The target is a LuxR family transcriptional regulator from Olsenella, possibly a single domain of it: MAGQSVLEGEVLERATTLGGSVVTGDESALAPLSQREREVVRLVSEGLDNSQIAARLFLSEGTVRNHISAILAKLALRNRTQIAVFYYKRCQ

The starting binder is an antibody Fv: VH: QVQLVESGPGRVKPSQTLSLTCTVSGDSISNSDYAWNWIRQPAGKELEWIGRIQSDGRTDYNPSLKSRVTISVDRSKNEFSLTLNSVTAADTAVYFCGRQKRGSGFAYWGQGTLVTVSS VL: AIQMTQSPSTLSASVGDRVTITCRASQDLDDNLAWYQQKPGKAPKLLIYDTSKLQSGVPTRFSGSGSGTEFTLTISSLQPDDFASYYCQQTDLGTTFGRGTKVEIK

The site comprises target helix residues Q35, R36, E39, A54 to L57, G62, T63, N66 and H67, and loop residues S34 and F58 to S60. Binder residues are always marked heavy or light and numbered sequentially along each chain; all others are the target's. Every structure and effect on binding here is predicted, not measured.

Round 1 combines heavy R102K, light S52D and light D92L. Heavy R102, in CDR-H3, packs against A55, F58 and L59, while light S52, in CDR-L2, has no stable contact. Light D92, in CDR-L3, forms a salt bridge with R36 and a hydrogen bond to H67. The variant ranks higher, and all three substitutions enter the baseline. Heavy K102 keeps F58 and L59, and light D52 stays off the target. Light L92 packs against R36, L59 and H67 and hydrogen-bonds to R36 through its backbone. Nonpolar packing may outweigh the lost salt bridge, though no substitution is isolated.

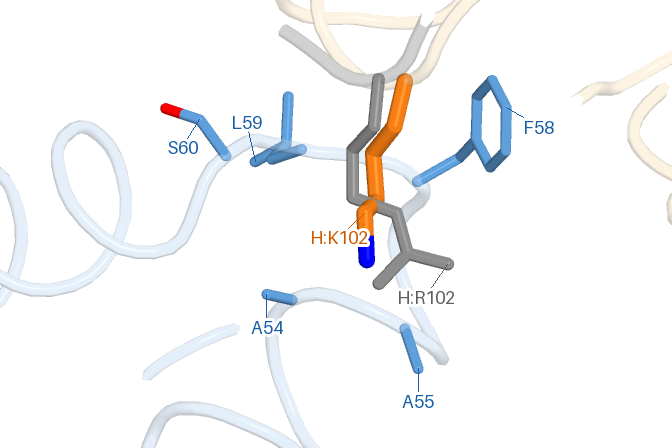
Heavy R102K near target A55, F58 and L59, with the old side chain gray, the new one orange and target residues blue. In every panel, a dashed line is a polar contact in that particular model; the text goes by what most predictions agree on, which may be fewer bonds.

Round 2 makes light T51I in CDR-L2 and light T95V in CDR-L3, where neither threonine contacts the target consistently. The pair is predicted to improve binding and joins the baseline. The new side chains also stay off the target, but light D30 gains a hydrogen bond and packing with T63. Any benefit is probably indirect, perhaps through loop positioning.

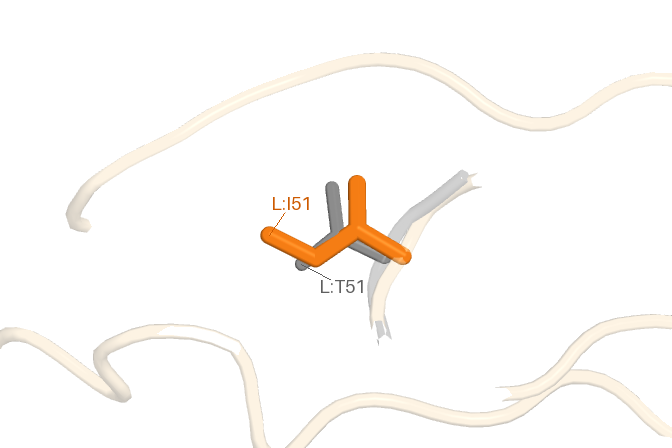
Light T51I, with no target residue near enough to draw.

Round 3 tries heavy R52W, light Q27I and light D30L. Heavy R52, in CDR-H2, lies against F58 and near the like-charged R36. In CDR-L1, light Q27 grazes S34, and light D30 hydrogen-bonds to T63 and N66. This design ranks far lower. It has no reliable placement, so the cause is uncertain, although leucine cannot supply the aspartate's hydrogen bonds.

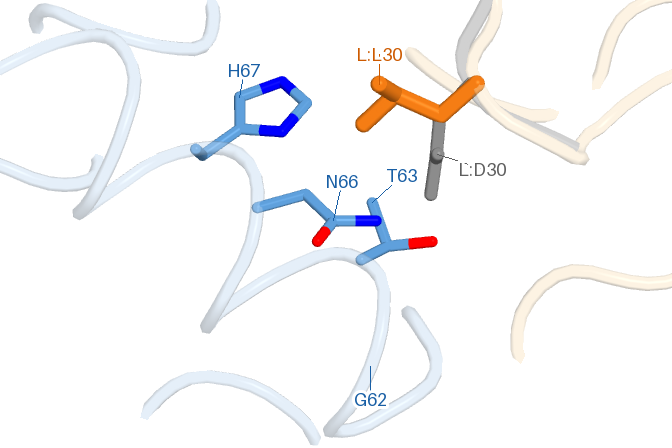
Light D30L, laid onto the baseline pose, near target T63 and N66.

Round 4 pairs heavy G103R with light L92F. The CDR-H3 glycine just reaches F58 and S60, and the leucine sits against R36, L59 and H67. Predicted binding is greatly impaired. No dependable pose emerges; either larger side chain might crowd the interface.

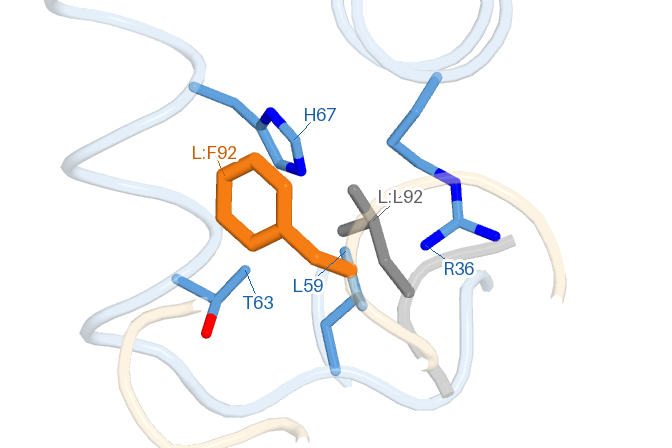
Light L92F beside target R36, L59, T63 and H67.

Round 5 introduces heavy A35V, heavy R52N and heavy R58P. Heavy A35, in CDR-H1, and heavy R52 both pack against target F58, while heavy R58, in CDR-H2, rests on R56 despite their shared charge. The result ranks far below the baseline. Valine keeps its contact, but asparagine hardly reaches F58 and proline loses R56. Heavy Q100 also leaves F58, and light N32 loses its hydrogen bond to T63, suggesting a general loosening.

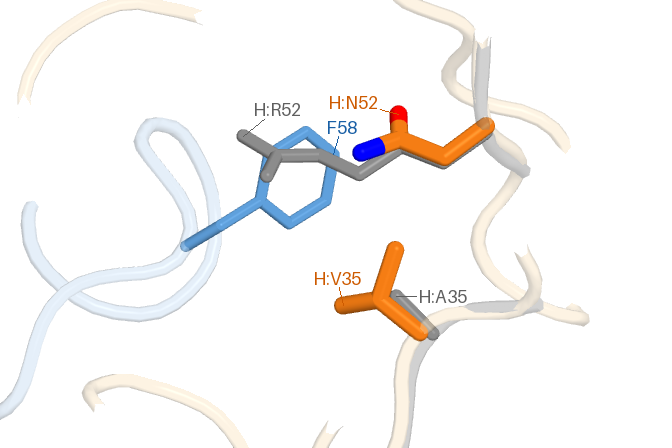
Heavy R52N and heavy A35V around target F58, with the old binder laid onto the new pose.

Round 6 makes heavy Q54M and light L92P. The CDR-H2 glutamine hydrogen-bonds to the A55 backbone and packs against F58; the leucine's backbone bonds to R36. The variant ranks much lower. Its pose is unresolved, but methionine lacks the side-chain amide and proline the backbone NH, so both bonds may be at risk.

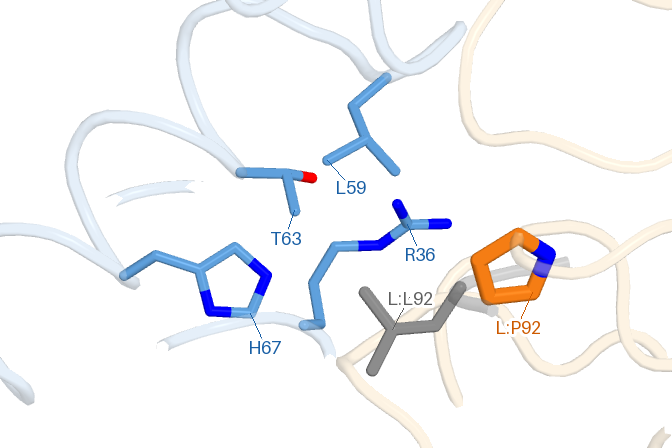
Light L92P near target R36, L59, T63 and H67.

Round 7 brings together heavy G103Q, light D30S and light L93N. The glycine skims F58 and S60, the aspartate binds T63 and N66, and the CDR-L3 leucine packs against Q35 and R36. The set is predicted to impair binding greatly. Heavy Q103 gains a hydrogen bond to S60, but light S30 keeps only its bond to N66, and light N93 hardly meets its partners. Light L92 also loses packing with R36 and L59. The new bond apparently cannot offset these losses.

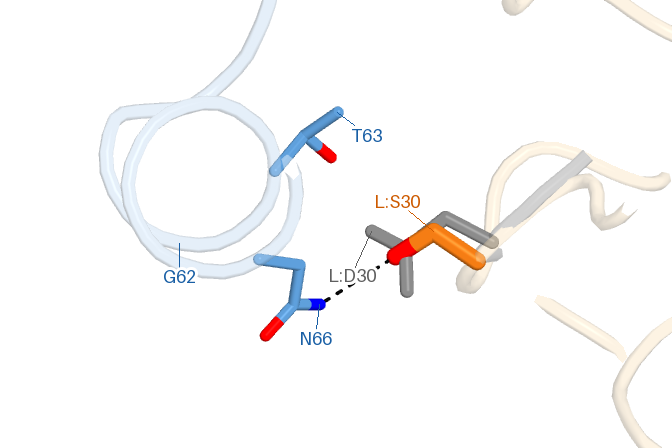
Light D30S near target G62, T63 and N66.

Round 8 tests heavy D33N, heavy R58A and light T91S. Heavy D33 in CDR-H1 brushes F58, heavy R58 packs against R56, and light T91 in CDR-L3 brushes L59. The design ranks lower. Both marginal contacts persist, while alanine no longer reaches R56. Lost packing is the likeliest cause, and may matter more than relief of charge repulsion.

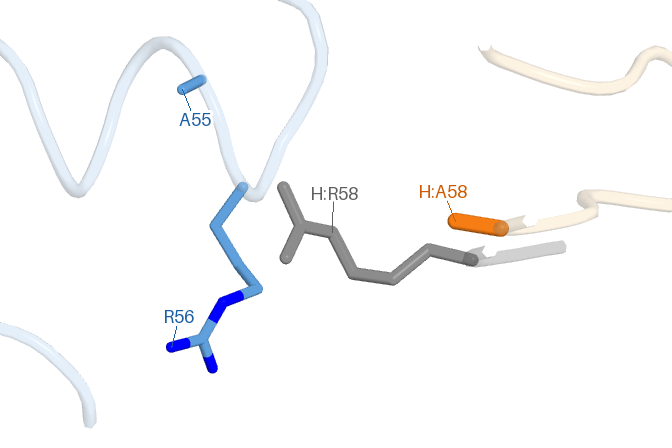
Heavy R58A beside target A55 and R56.

In round 9, heavy Y34T replaces a CDR-H1 residue that grazes F58, and light L93V replaces one packed against Q35 and R36. Predicted binding is impaired. Threonine still grazes F58, but valine holds only R36, and light D30 loses packing with T63. Valine may be too short to span both target residues.

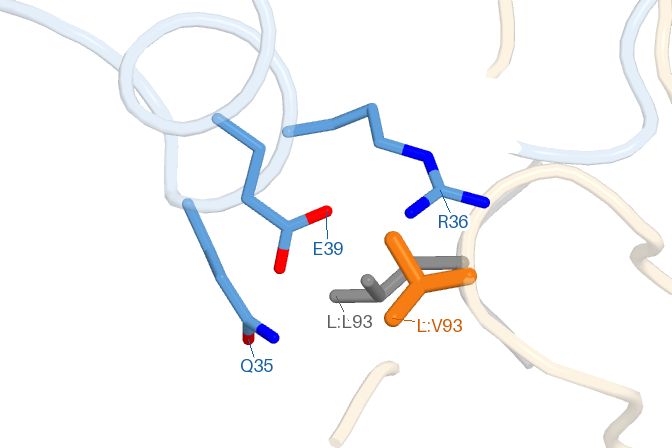
Light L93V near target Q35, R36 and E39.

Round 10 combines heavy R58L, light L92P and light L93F. The arginine contacts R56, and the two leucines together cover Q35, R36, L59 and H67. The combination ranks far lower. As in round 6, a design with this proline has no trustworthy pose, which points tentatively to a disturbed CDR-L3 backbone.

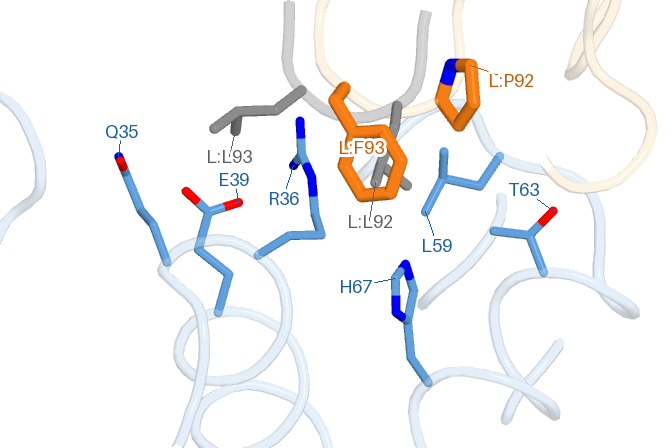
Light L92P and light L93F near target Q35, R36, L59 and H67.

Round 11 pairs heavy R58L with light D30R, changing the partner of R56 and the residue bonded to T63 and N66. It ranks below the baseline. Leucine preserves packing with R56. The new arginine packs against T63 and N66 but hydrogen-bonds only to T63, so the missing N66 bond may contribute.

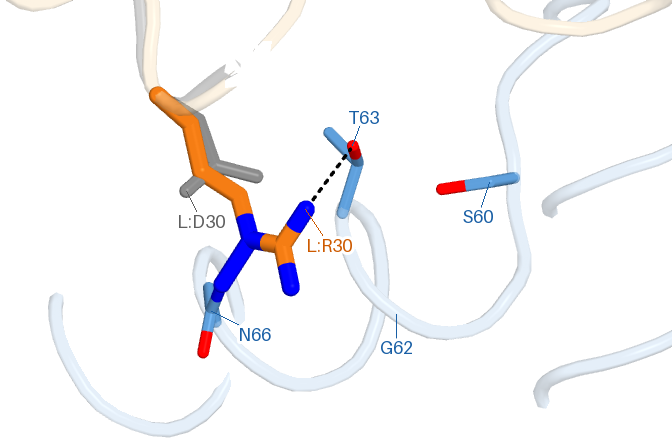
Light D30R near target T63 and N66, with the old binder laid onto the new pose.

Round 12 makes light N32G and light L92I. The CDR-L1 asparagine hydrogen-bonds to T63, and the leucine contacts R36, L59 and H67. Together they are predicted to impair binding severely. Glycine makes no stable contact, and isoleucine keeps R36 and H67 but misses L59. Either loss could matter; branching nearer the backbone may shorten isoleucine's reach.

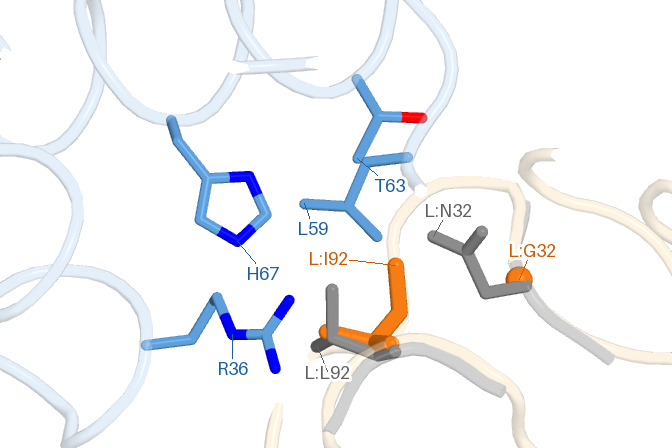
Light L92I and light N32G near target R36, L59, T63 and H67.

Round 13 tries heavy D33S, heavy K101H and light L92Q. Both heavy residues, in CDR-H1 and CDR-H3, only brush F58, whereas the leucine packs against R36, L59 and H67. The variant ranks much lower. The heavy contacts stay marginal. Glutamine retains the backbone bond to R36 and adds a hydrogen bond to H67, but loses the packing. Like round 1, this suggests a preference for a nonpolar side chain here.

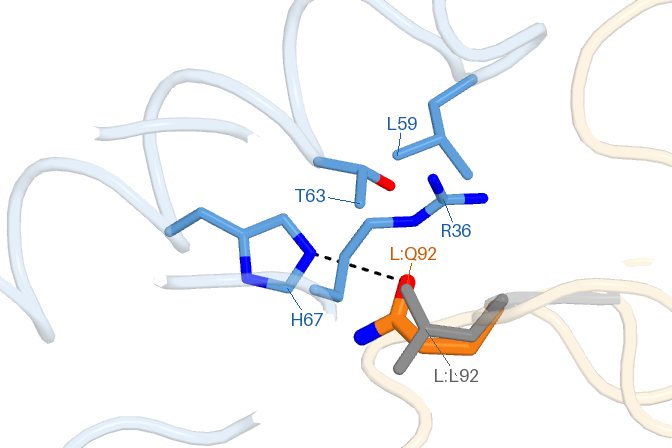
Light L92Q beside target R36, L59, T63 and H67.

Round 14 joins heavy R58P and light N32G, at residues that contact R56 and T63 respectively. The pair falls far lower in rank. Neither replacement holds a target contact, so each chain probably loses an anchor, though their shares cannot be separated.

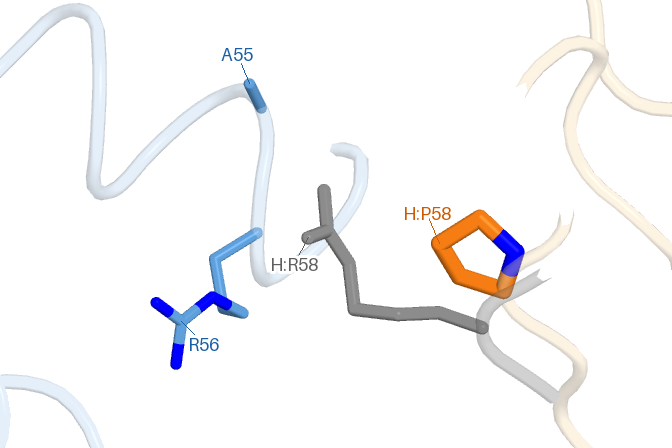
Heavy R58P near target A55 and R56.

Round 15 makes heavy Q54Y and heavy R58D, where the glutamine engages the A55 backbone and F58, and the arginine meets R56. A large impairment of binding is predicted. The pose shifts, and the aspartate grazes R14 instead of pairing with R56. Tyrosine packs against R14 and F58 without the A55 bond. Heavy R52 leaves F58 for a salt bridge with E13, and heavy D56 forms one with R14, while heavy D60 nears the like-charged E13. The new bridges seem a poor trade for the original fit.

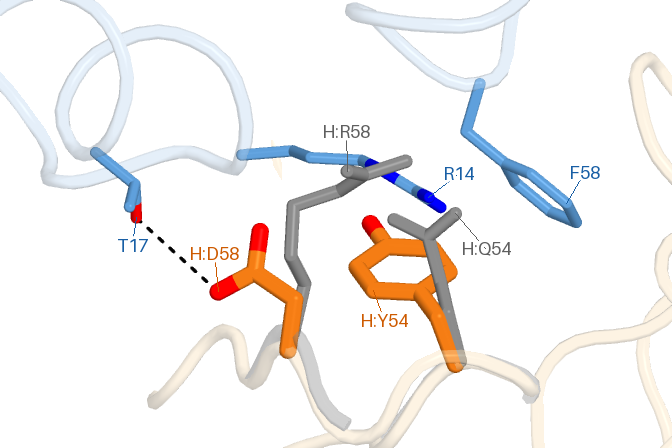
Heavy Q54Y and heavy R58D with target R14, T17 and F58, the old binder laid onto the new pose.

Round 16 tests heavy Y34V and light Q27D, at positions that skim F58 and S34 respectively. The rank is about unchanged, and the baseline stays. Both contacts remain faint, suggesting that these edge positions tolerate some change.

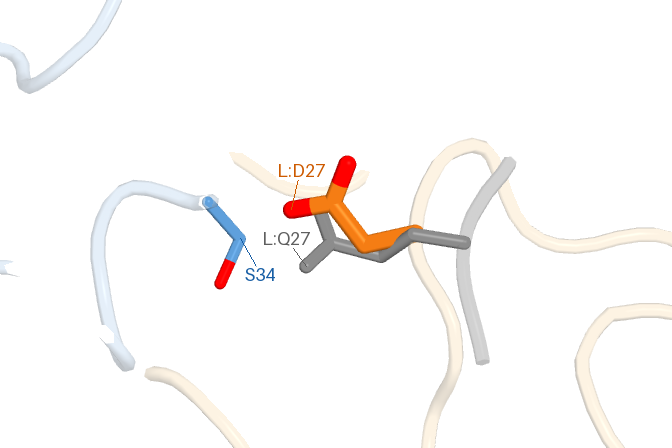
Light Q27D near target S34.

Round 17 combines heavy G103L and light L92V. The glycine borders F58 and S60, and the leucine lies against R36, L59 and H67. This design ranks far lower. With no reliable pose, the contacts offer no explanation, although crowding at the first position or lost reach at the second is plausible.

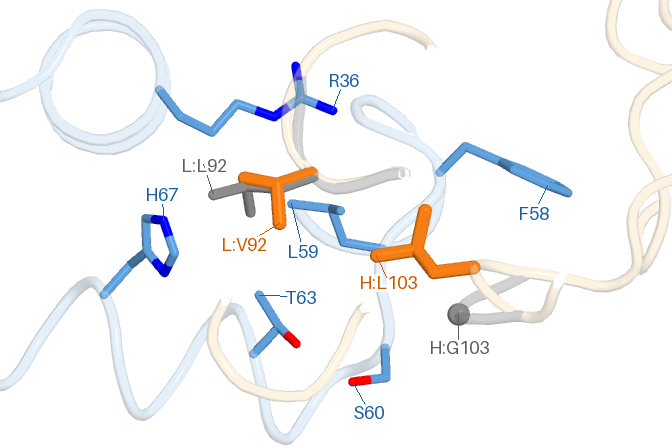
Light L92V and heavy G103L, laid onto the baseline pose, near target R36, F58, L59, S60 and H67.

The best design is the round 2 baseline, carrying heavy R102K and light T51I, S52D, D92L and T95V. It ranks far higher than the start, and its predicted interface is moderately confident.

Its sequence is: VH: QVQLVESGPGRVKPSQTLSLTCTVSGDSISNSDYAWNWIRQPAGKELEWIGRIQSDGRTDYNPSLKSRVTISVDRSKNEFSLTLNSVTAADTAVYFCGRQKKGSGFAYWGQGTLVTVSS VL: AIQMTQSPSTLSASVGDRVTITCRASQDLDDNLAWYQQKPGKAPKLLIYDIDKLQSGVPTRFSGSGSGTEFTLTISSLQPDDFASYYCQQTLLGVTFGRGTKVEIK

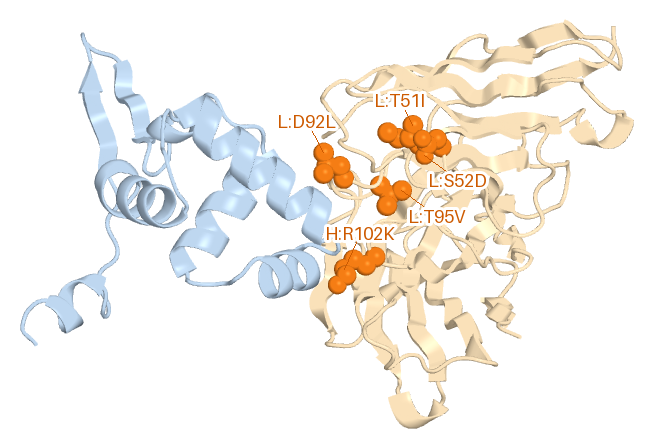
The final complex, with the target pale blue, the binder pale orange and side chains that differ from the start as orange spheres.

The predictions favor a binder that surrounds target F58 with heavy A35, R52, Q54, Q100 and K102, mostly long side chains that pack along their length. They favor keeping the heavy Q54 amide at the A55 backbone and heavy R58 against R56, despite the like charges. On the light chain, they favor leucine at 92 for R36, L59 and H67, leucine at 93 for Q35 and R36, and polar light D30 and N32 for hydrogen bonds at T63 and N66.

Designs rank lower when they enlarge heavy G103, put proline at heavy 58 or light 92, replace either CDR-L3 leucine, or give up the CDR-L1 hydrogen bonds. Since substitutions always came in groups, these are patterns rather than isolated effects, but they consistently favor preserving close packing over trading it for new polar contacts.